# Side-chain swaps in a minibinder against a Polynucleobacter protein

The target is a TonB-dependent receptor plug domain-containing protein from Polynucleobacter.

Target sequence: MLIKRSYLPLCLFFALPPLLAQGAEPLQFDCHRTERGYSEDYVLVVVPASKTQLKPKVYVDGRDLDQSDAGGHQEVKSVVVTSPSILIAIDAKFDPETVEGVFYSAGTAATQITLNRTNGVLKKIETIKGGILGATVGEGTKTYEEQCSPSKLN

Starting binder: GEVRVRVTIKRVAGTQYVIVHIRAGDDGPIKLLALEVRDTKDPRRGDIAVHLNPNAKSLTDEEIAAIRAALEEAGADALLDALPDLVALIRAQ

Predicted structure:
Amino acid sequence: MLIKRSYLPLCLFFALPPLLAQGAEPLQFDCHRTERGYSEDYVLVVVPASKTQLKPKVYVDGRDLDQSDAGGHQEVKSVVVTSPSILIAIDAKFDPETVEGVFYSAGTAATQITLNRTNGVLKKIETIKGGILGATVGEGTKTYEEQCSPSKLN
Amino acid sequence: GEVRVRVTIKRVAGTQYVIVHIRAGDDGPIKLLALEVRDTKDPRRGDIAVHLNPNAKSLTDEEIAAIRAALEEAGADALLDALPDLVALIRAQ
């Protein structure tokens, strides 16, 4: 007597969703960047999108990277978290401006971050085009490498 | 002509570029430099990276005084404290 569906209904464990990540669990990292004559530490917090939070969030030292002010219009475009890596895409846009009679076009800065969760290496690819920023630091792509370790939220 | 300095900020990810725009008179060359600092921290000497356009490789004493005055007017105390070291770094380039 094999009611082949009776044990499948006993898989009611599929009908009790695991605690559907009620609020995506934040991931925190202590990161440092070292260059000749320069060293900097910061805290990176990554909150991936979930069913209860559709927009991913990224914070650096508590500042939300989704911001619009006189310093530009910045948006976190994507956060992808996998077992070996975290991928973050951030876009910044800068309005045209005239400074002391000199016109500077609109500008952009696109940042792609890859954090390797296995070894803690964070690679940041920054592409700058146009604007007073491009005129000052040069247009094009720069790559930075940083070291991060997971830490506890508190 | 009179040296004119303007300071503007551009934010990229979790950092900011403090851009210093310098012009001597109406027809003088435009000098640009950027100080790369963490967006939410006071700058420290070891925490500032300097970016220069080609015209900013040389700064006159008058231009440096104008930068100082612009930073004073903006209330940028941490950058004022770092300015002598930044000038030395720029001149060593």
């Amino acid at each position: 007597m094999l009611i082949k569906r009776s044990y499948l209904p006993l898989c009611l464990f599929f009908a009790l969703p695991p605690l559907l990540a009620q609020g995506a669990e934040p991931l925190q990292f202590d990161c440092h960047r070292t260059e000749r004559g320069y060293s900097e530490d910061y805290v990176l917090v990554v909150v991936p999108a979930s069913k209860t939070q559709l927009k991913p969030k990224v914070y650096v030292d508590g500042r939300d990277l989704d911001q619009s002010d006189a310093g530009g219009h910045q948006e976190v475009k994507s956060v992808v978290v996998t077992s070996p890596s975290i991928l973050i895409a951030i876009d910044a846009k800068f309005d045209p401006e005239t400074v002391e009679g000199v016109f500077y076009s609109a500008g952009t800065a696109a940042t792609q971050i890859t954090l390797n969760r296995t070894n803690g290496v964070l690679k940041k690819i920054e592409t700058i085009k146009g604007g007073i920023l491009g005129a000052t630091v040069g247009e094009g792509t720069k790559t930075y490498e940083e070291q991060c370790s997971p830490s506890k939220l508190n | 002509g009179e040296v004119r300095v303007r300071v503007t900020i551009k934010r990229v990810a979790g950092t900011q570029y403090v851009i210093v725009h310098i012009r001597a008179g109406d027809d003088g060359p435009i000098k640009l430099l950027a100080l790369e600092v963490r967006d939410t921290k006071d700058p420290r000497r070891g925490d500032i990276a300097v970016h220069l356009n080609p015209n900013a490789k040389s700064l006159t004493d008058e231009e440096i005084a104008a930068i100082r005055a612009a930073l004073e007017e903006a209330g940028a105390d941490a950058l004022l404290d770092a300015l002598p070291d930044l000038v030395a770094l720029i001149r060593a380039q």

None of these binders was made or tested; all structures and binding effects are predictions.

Mutant 1. Bearing H21Y, the binder was predicted to bind about as strongly as the parent sequence (the best design so far, here the starting binder), so the swap was not kept. His21, on the binder's second strand, had rested against target Val99 and Tyr104 and hydrogen-bonded to the latter. Tyrosine touched target Val99 and Glu100 instead, and binder Arg23 lost its hydrogen bond to the Glu100 backbone. Both bonds appeared dispensable.

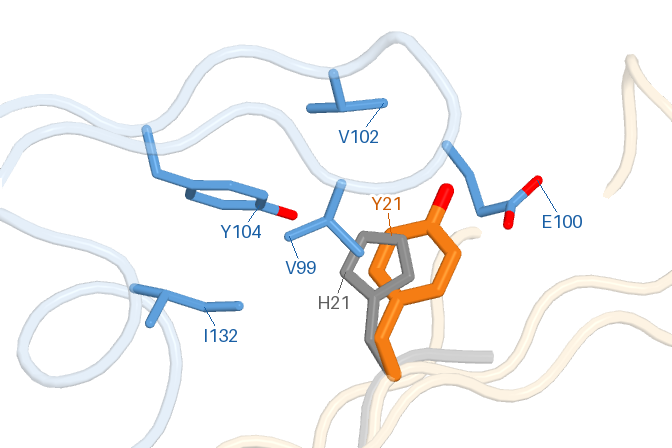
H21Y near target Val99, Glu100 and Tyr104, with the old side chain gray, the new one orange and target residues blue. Dashes in these pictures mark polar contacts in a single prediction; the discussion ignores those that don't recur across predictions.

Mutant 2. Judged against the parent sequence, L33Q greatly diminished predicted binding and was dropped. Leu33, on the binder's third strand, had only grazed target Thr136, and glutamine made no lasting contact. Elsewhere, binder Val12 gained target Phe94, but Arg6 lost its salt bridge to target Glu100 and Ile19 left target Leu133. Leu33 may support the binder's own core, where a polar amide would fit poorly.

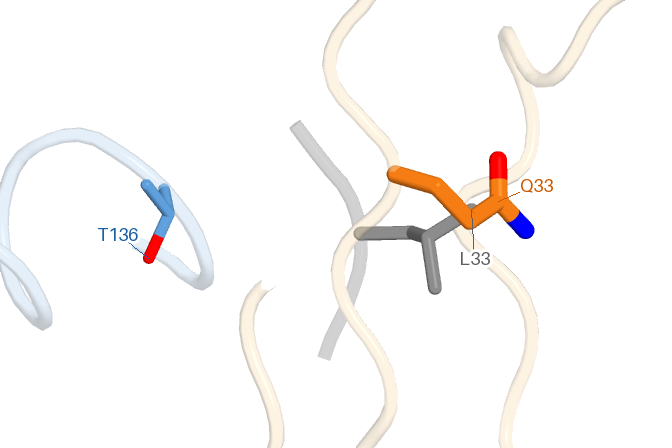
L33Q beside target Thr136.

Mutant 3. H21R made the binder far worse in the prediction and was also discarded. Arginine kept target Val99 but lost Tyr104, the binder shifted, and its Ile30 came off target Val102. Since Tyr21 had given up Tyr104 harmlessly, the likelier problem was a long, charged side chain on a largely nonpolar patch.

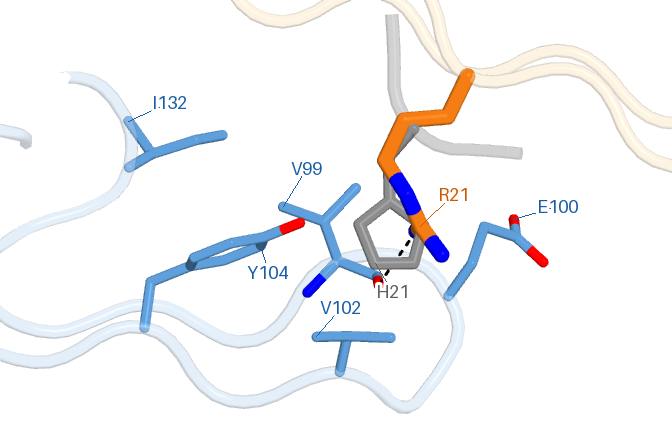
H21R near target Val99, Val102 and Tyr104.

Mutant 4. With I48V, the modelled binder held the target about as firmly, and the parent sequence stayed. Both side chains, on the binder's fourth strand, only brushed target Tyr38, so removing one carbon changed little there. Binder Arg38 came near the like charges of target Arg33 and Lys124 at no evident cost.

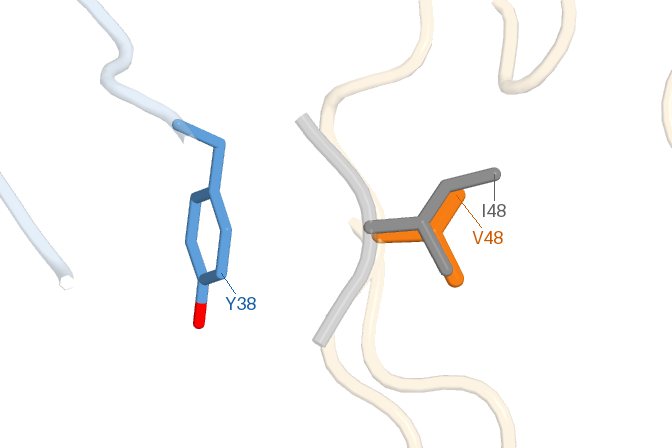
I48V beside target Tyr38.

Mutant 5. Bearing L52I, the binder had essentially unchanged predicted strength, and the swap was left behind. Leucine and isoleucine, equally large and nonpolar, each made only marginal contact from the fourth strand to target Thr136. Binder Ile19 also reached Thr136, without apparent benefit.

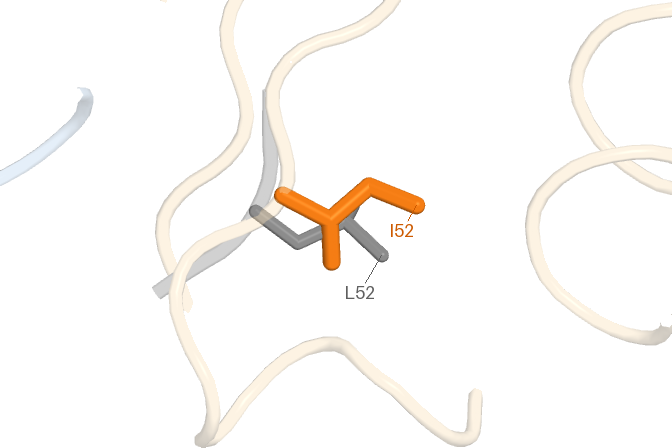
L52I, with no target residue near enough to be drawn.

Mutant 6. Relative to the parent sequence, H21N/D47N diminished predicted binding and was not adopted. Asn21 preserved the contact with target Val99 and the hydrogen bond to Tyr104, but no longer packed against that ring. In a binder loop, Asp47 had leaned on target Tyr38, which Asn47 hardly reached. Binder Leu32 also lost target Ile132 and Ala135. Poorer nonpolar packing was a plausible cause, though neither swap could be singled out.

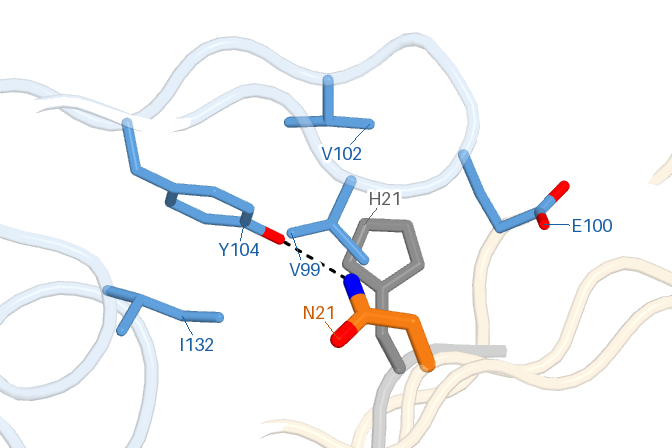
H21N near target Val99, Tyr104 and Ile132.

Mutant 7. R6K/D39N made the binder bind no differently, to judge by the prediction, so the parent sequence stood. On the first strand, Lys6 kept the contact Arg6 had with target Val99 but lost the packing and salt bridge with Glu100. Binder loop residue Asp39 had skimmed target Arg63 and Gln67, whereas Asn39 made a backbone-to-backbone hydrogen bond with target Asp41. Either the salt bridge mattered little or the changes offset each other.

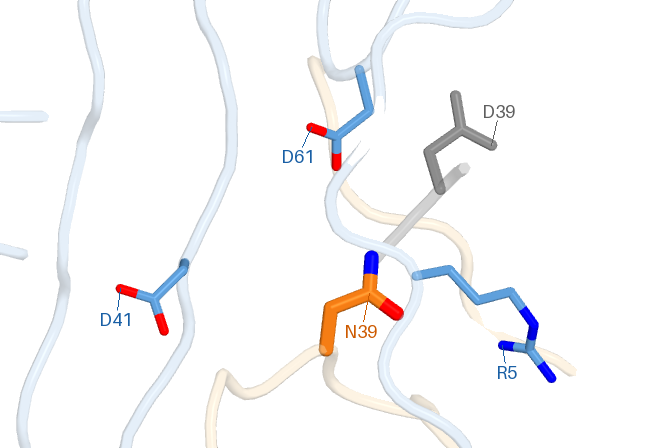
D39N, with the old binder laid onto the new pose, near target Asp41 and Asp61.

Mutant 8. With R23M, the binder was expected to hold the target about as firmly, and the swap was set aside. Methionine, on the second strand, lay against target Glu100 but could not replace arginine's hydrogen bond to its backbone. The binder shifted, losing contacts with target Val102 and Leu133 while adding others with Phe94, Ile132 and Thr136, perhaps an even trade.

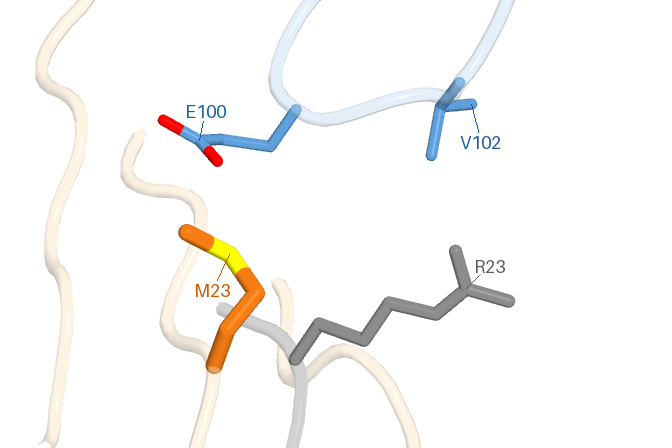
R23M near target Glu100 and Val102.

Mutant 9. Bearing G14I/E36Y, the binder was predicted to bind less strongly, and the pair was rejected. Binder loop residue Gly14 had scarcely met target Val60 and Leu65, while isoleucine pressed against target Tyr42, Val60 and Lys124. On the third strand, Tyr36 found no steady replacement for the salt bridge from Glu36 to target Arg33. The binder moved, and its Arg4 and Arg6 lost packing with target Glu100. Bulk in the loop, the lost charge or both could have been responsible.

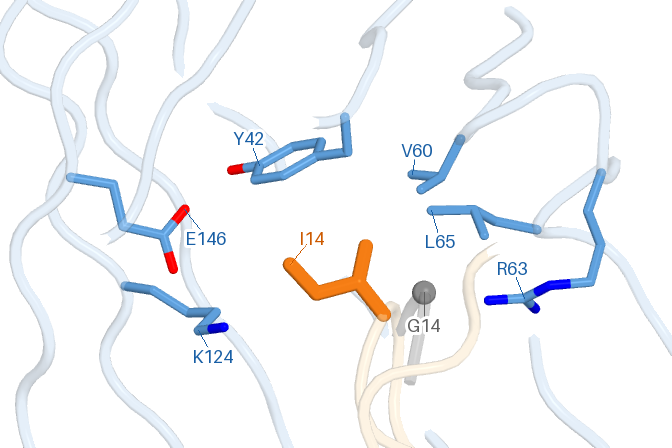
G14I near target Tyr42, Val60, Leu65 and Lys124.

Mutant 10. Compared with the parent sequence, G46D/A49R improved predicted binding, and this mutant became the new parent sequence. Loop position 46 of the binder stayed peripheral, brushing target Ser39 as glycine and target Gly37 and Tyr38 as aspartate. On the fourth strand, Ala49 had hardly reached Tyr38, but Arg49 packed against it, despite the nearby positive charge of target Arg33. Arginine's long side chain can lie along an aromatic ring, which may have helped, but the two swaps were never separated.

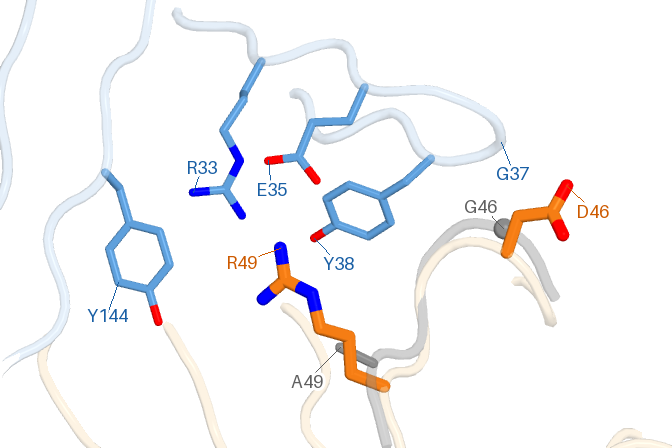
G46D/A49R near target Arg33, Glu35, Gly37 and Tyr38.

Mutant 11. L83F made the binder bind better in the prediction and joined G46D/A49R in the parent sequence. Neither leucine nor phenylalanine, on the binder's second helix, touched the target steadily, so contacts did not explain the gain. The larger ring might have filled the binder's core more snugly.

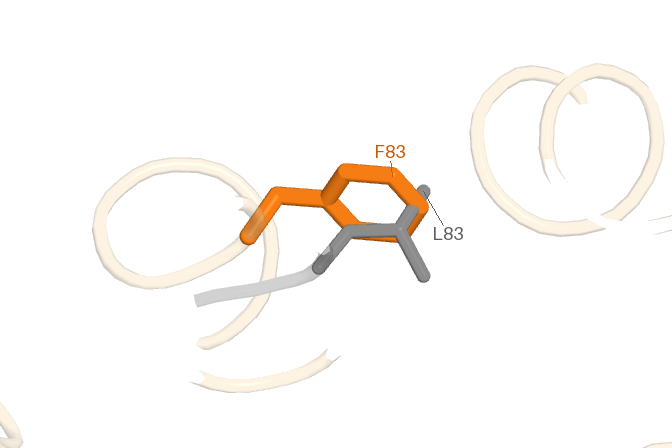
L83F, with no target residue within drawing range.

Mutant 12. With L33I, the modelled binder held the target about as firmly, so Leu33 was retained. Isoleucine grazed target Thr136 just as leucine had. Set beside the large loss with glutamine, this suggested that the position needed nonpolar character more than an exact shape.

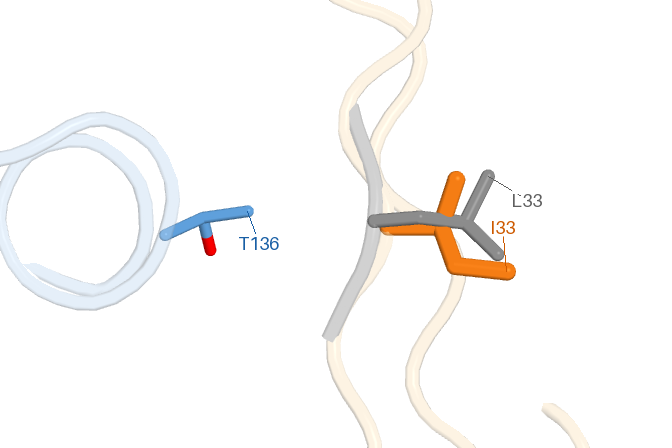
L33I beside target Thr136.

Mutant 13. Bearing I30V/D47S, the binder was predicted to bind with similar strength, and neither loop swap was carried forward. The shorter Val30 loosened the contact Ile30 had with target Val102. Asp47 only skimmed target Tyr38 and Ser39 in this parent sequence, whereas Ser47 packed against Tyr38 and hydrogen-bonded to the Ser39 backbone. Binder Arg38 lost its packing with target Glu40. Small gains and losses may have cancelled.

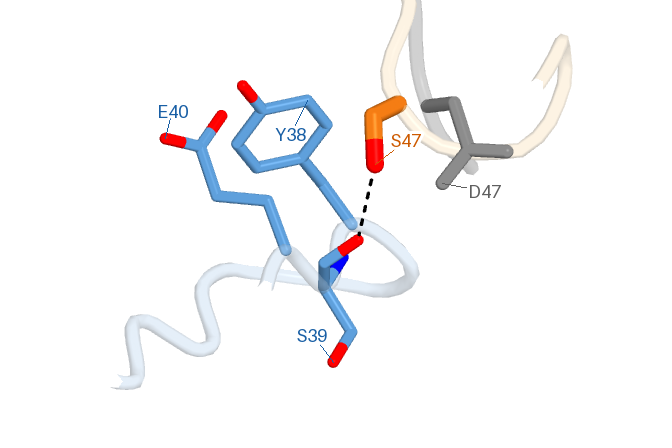
D47S near target Tyr38, Ser39 and Glu40.

Mutant 14. Judged against the parent sequence, A13N/Y17F conferred little change in predicted binding and was not kept. Binder loop residue Asn13 retained alanine's backbone hydrogen bond to target Gln74 and its packing with Thr111, adding a hydrogen bond to that threonine. On the second strand, Phe17 still met target Leu133 and Val137 but lacked the hydroxyl that had bonded to target Glu126. Binder Lys10 and Val12 lost packing with target Leu133 and Glu126, respectively. The new bond may have compensated, or the ring may have mattered more than its hydroxyl.

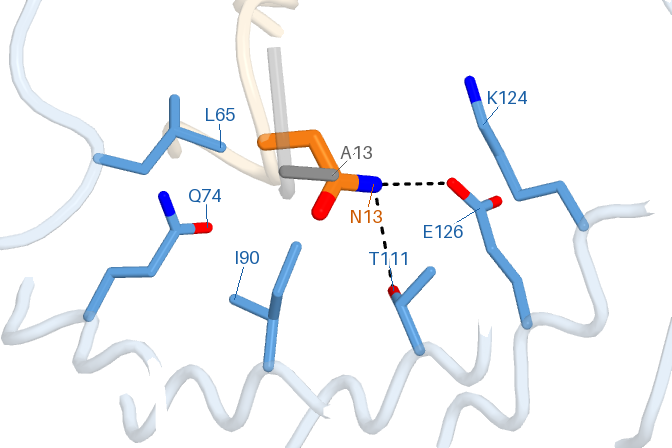
A13N near target Gln74, Thr111 and Glu126.

Mutant 15. A76Q left computed binding about the same, and the parent sequence remained. Neither alanine nor glutamine made lasting target contact from this binder loop, so the added amide had no evident partner.

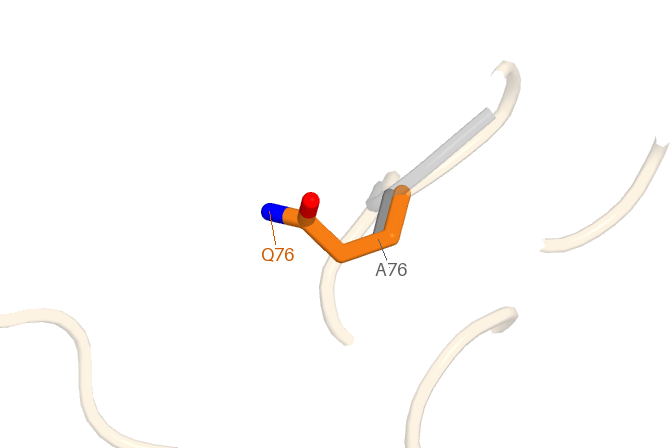
A76Q, with no target residue close enough to show.

Mutant 16. With K10Q, the binder was predicted to hold the target about as firmly, and the swap was not taken up. Lys10, on the first strand, had touched target Gly71, Phe94 and Leu133, hydrogen-bonded to the Gly71 backbone and formed a salt bridge with target Glu97. Glutamine still packed against Gly71 and Phe94 and hydrogen-bonded to Glu97, while binder Ile19 gained target Thr136. A neutral polar group apparently sufficed.

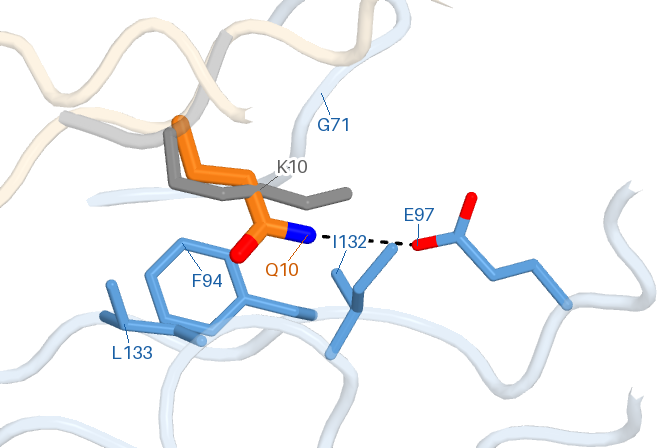
K10Q near target Gly71, Phe94, Glu97 and Leu133.

The best design overall was mutant 11, carrying G46D/A49R/L83F, which was predicted to bind better than the starting binder. In its confidently modelled interface, Arg49 also formed a salt bridge with target Glu35, and Asp46 made a backbone-to-backbone hydrogen bond with target Ser39.

Final binder: GEVRVRVTIKRVAGTQYVIVHIRAGDDGPIKLLALEVRDTKDPRRDDIRVHLNPNAKSLTDEEIAAIRAALEEAGADALLDAFPDLVALIRAQ

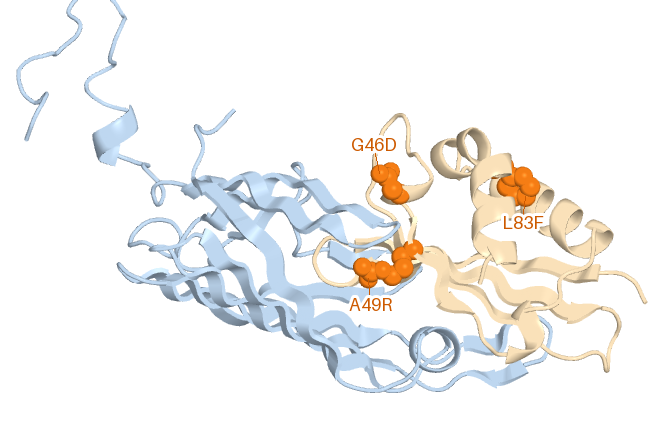
The final complex, with the target pale blue, the binder pale orange and the side chains that differ from the start as orange spheres.

Against this target, the predictions favored a largely nonpolar strand surface, with binder Tyr17, Ile19, Leu32, Ala34 and His51 covering target Ile132, Leu133 and Ala135 to Val137, although only position 17 among these was varied. Binder position 21 suited a ring, histidine or tyrosine, against target Val99, and position 10 accepted lysine or glutamine to reach target Phe94 and Glu97. Arg49 against target Tyr38 and Glu35 was favored in company with Asp46. Individual polar contacts from binder positions 6, 17 and 23 appeared negotiable.

Away from close target contact, the predictions favored leucine or isoleucine at binder position 33 and phenylalanine over leucine at 83. They argued most strongly against glutamine at 33 and arginine at 21, and also against the pairs H21N/D47N and G14I/E36Y.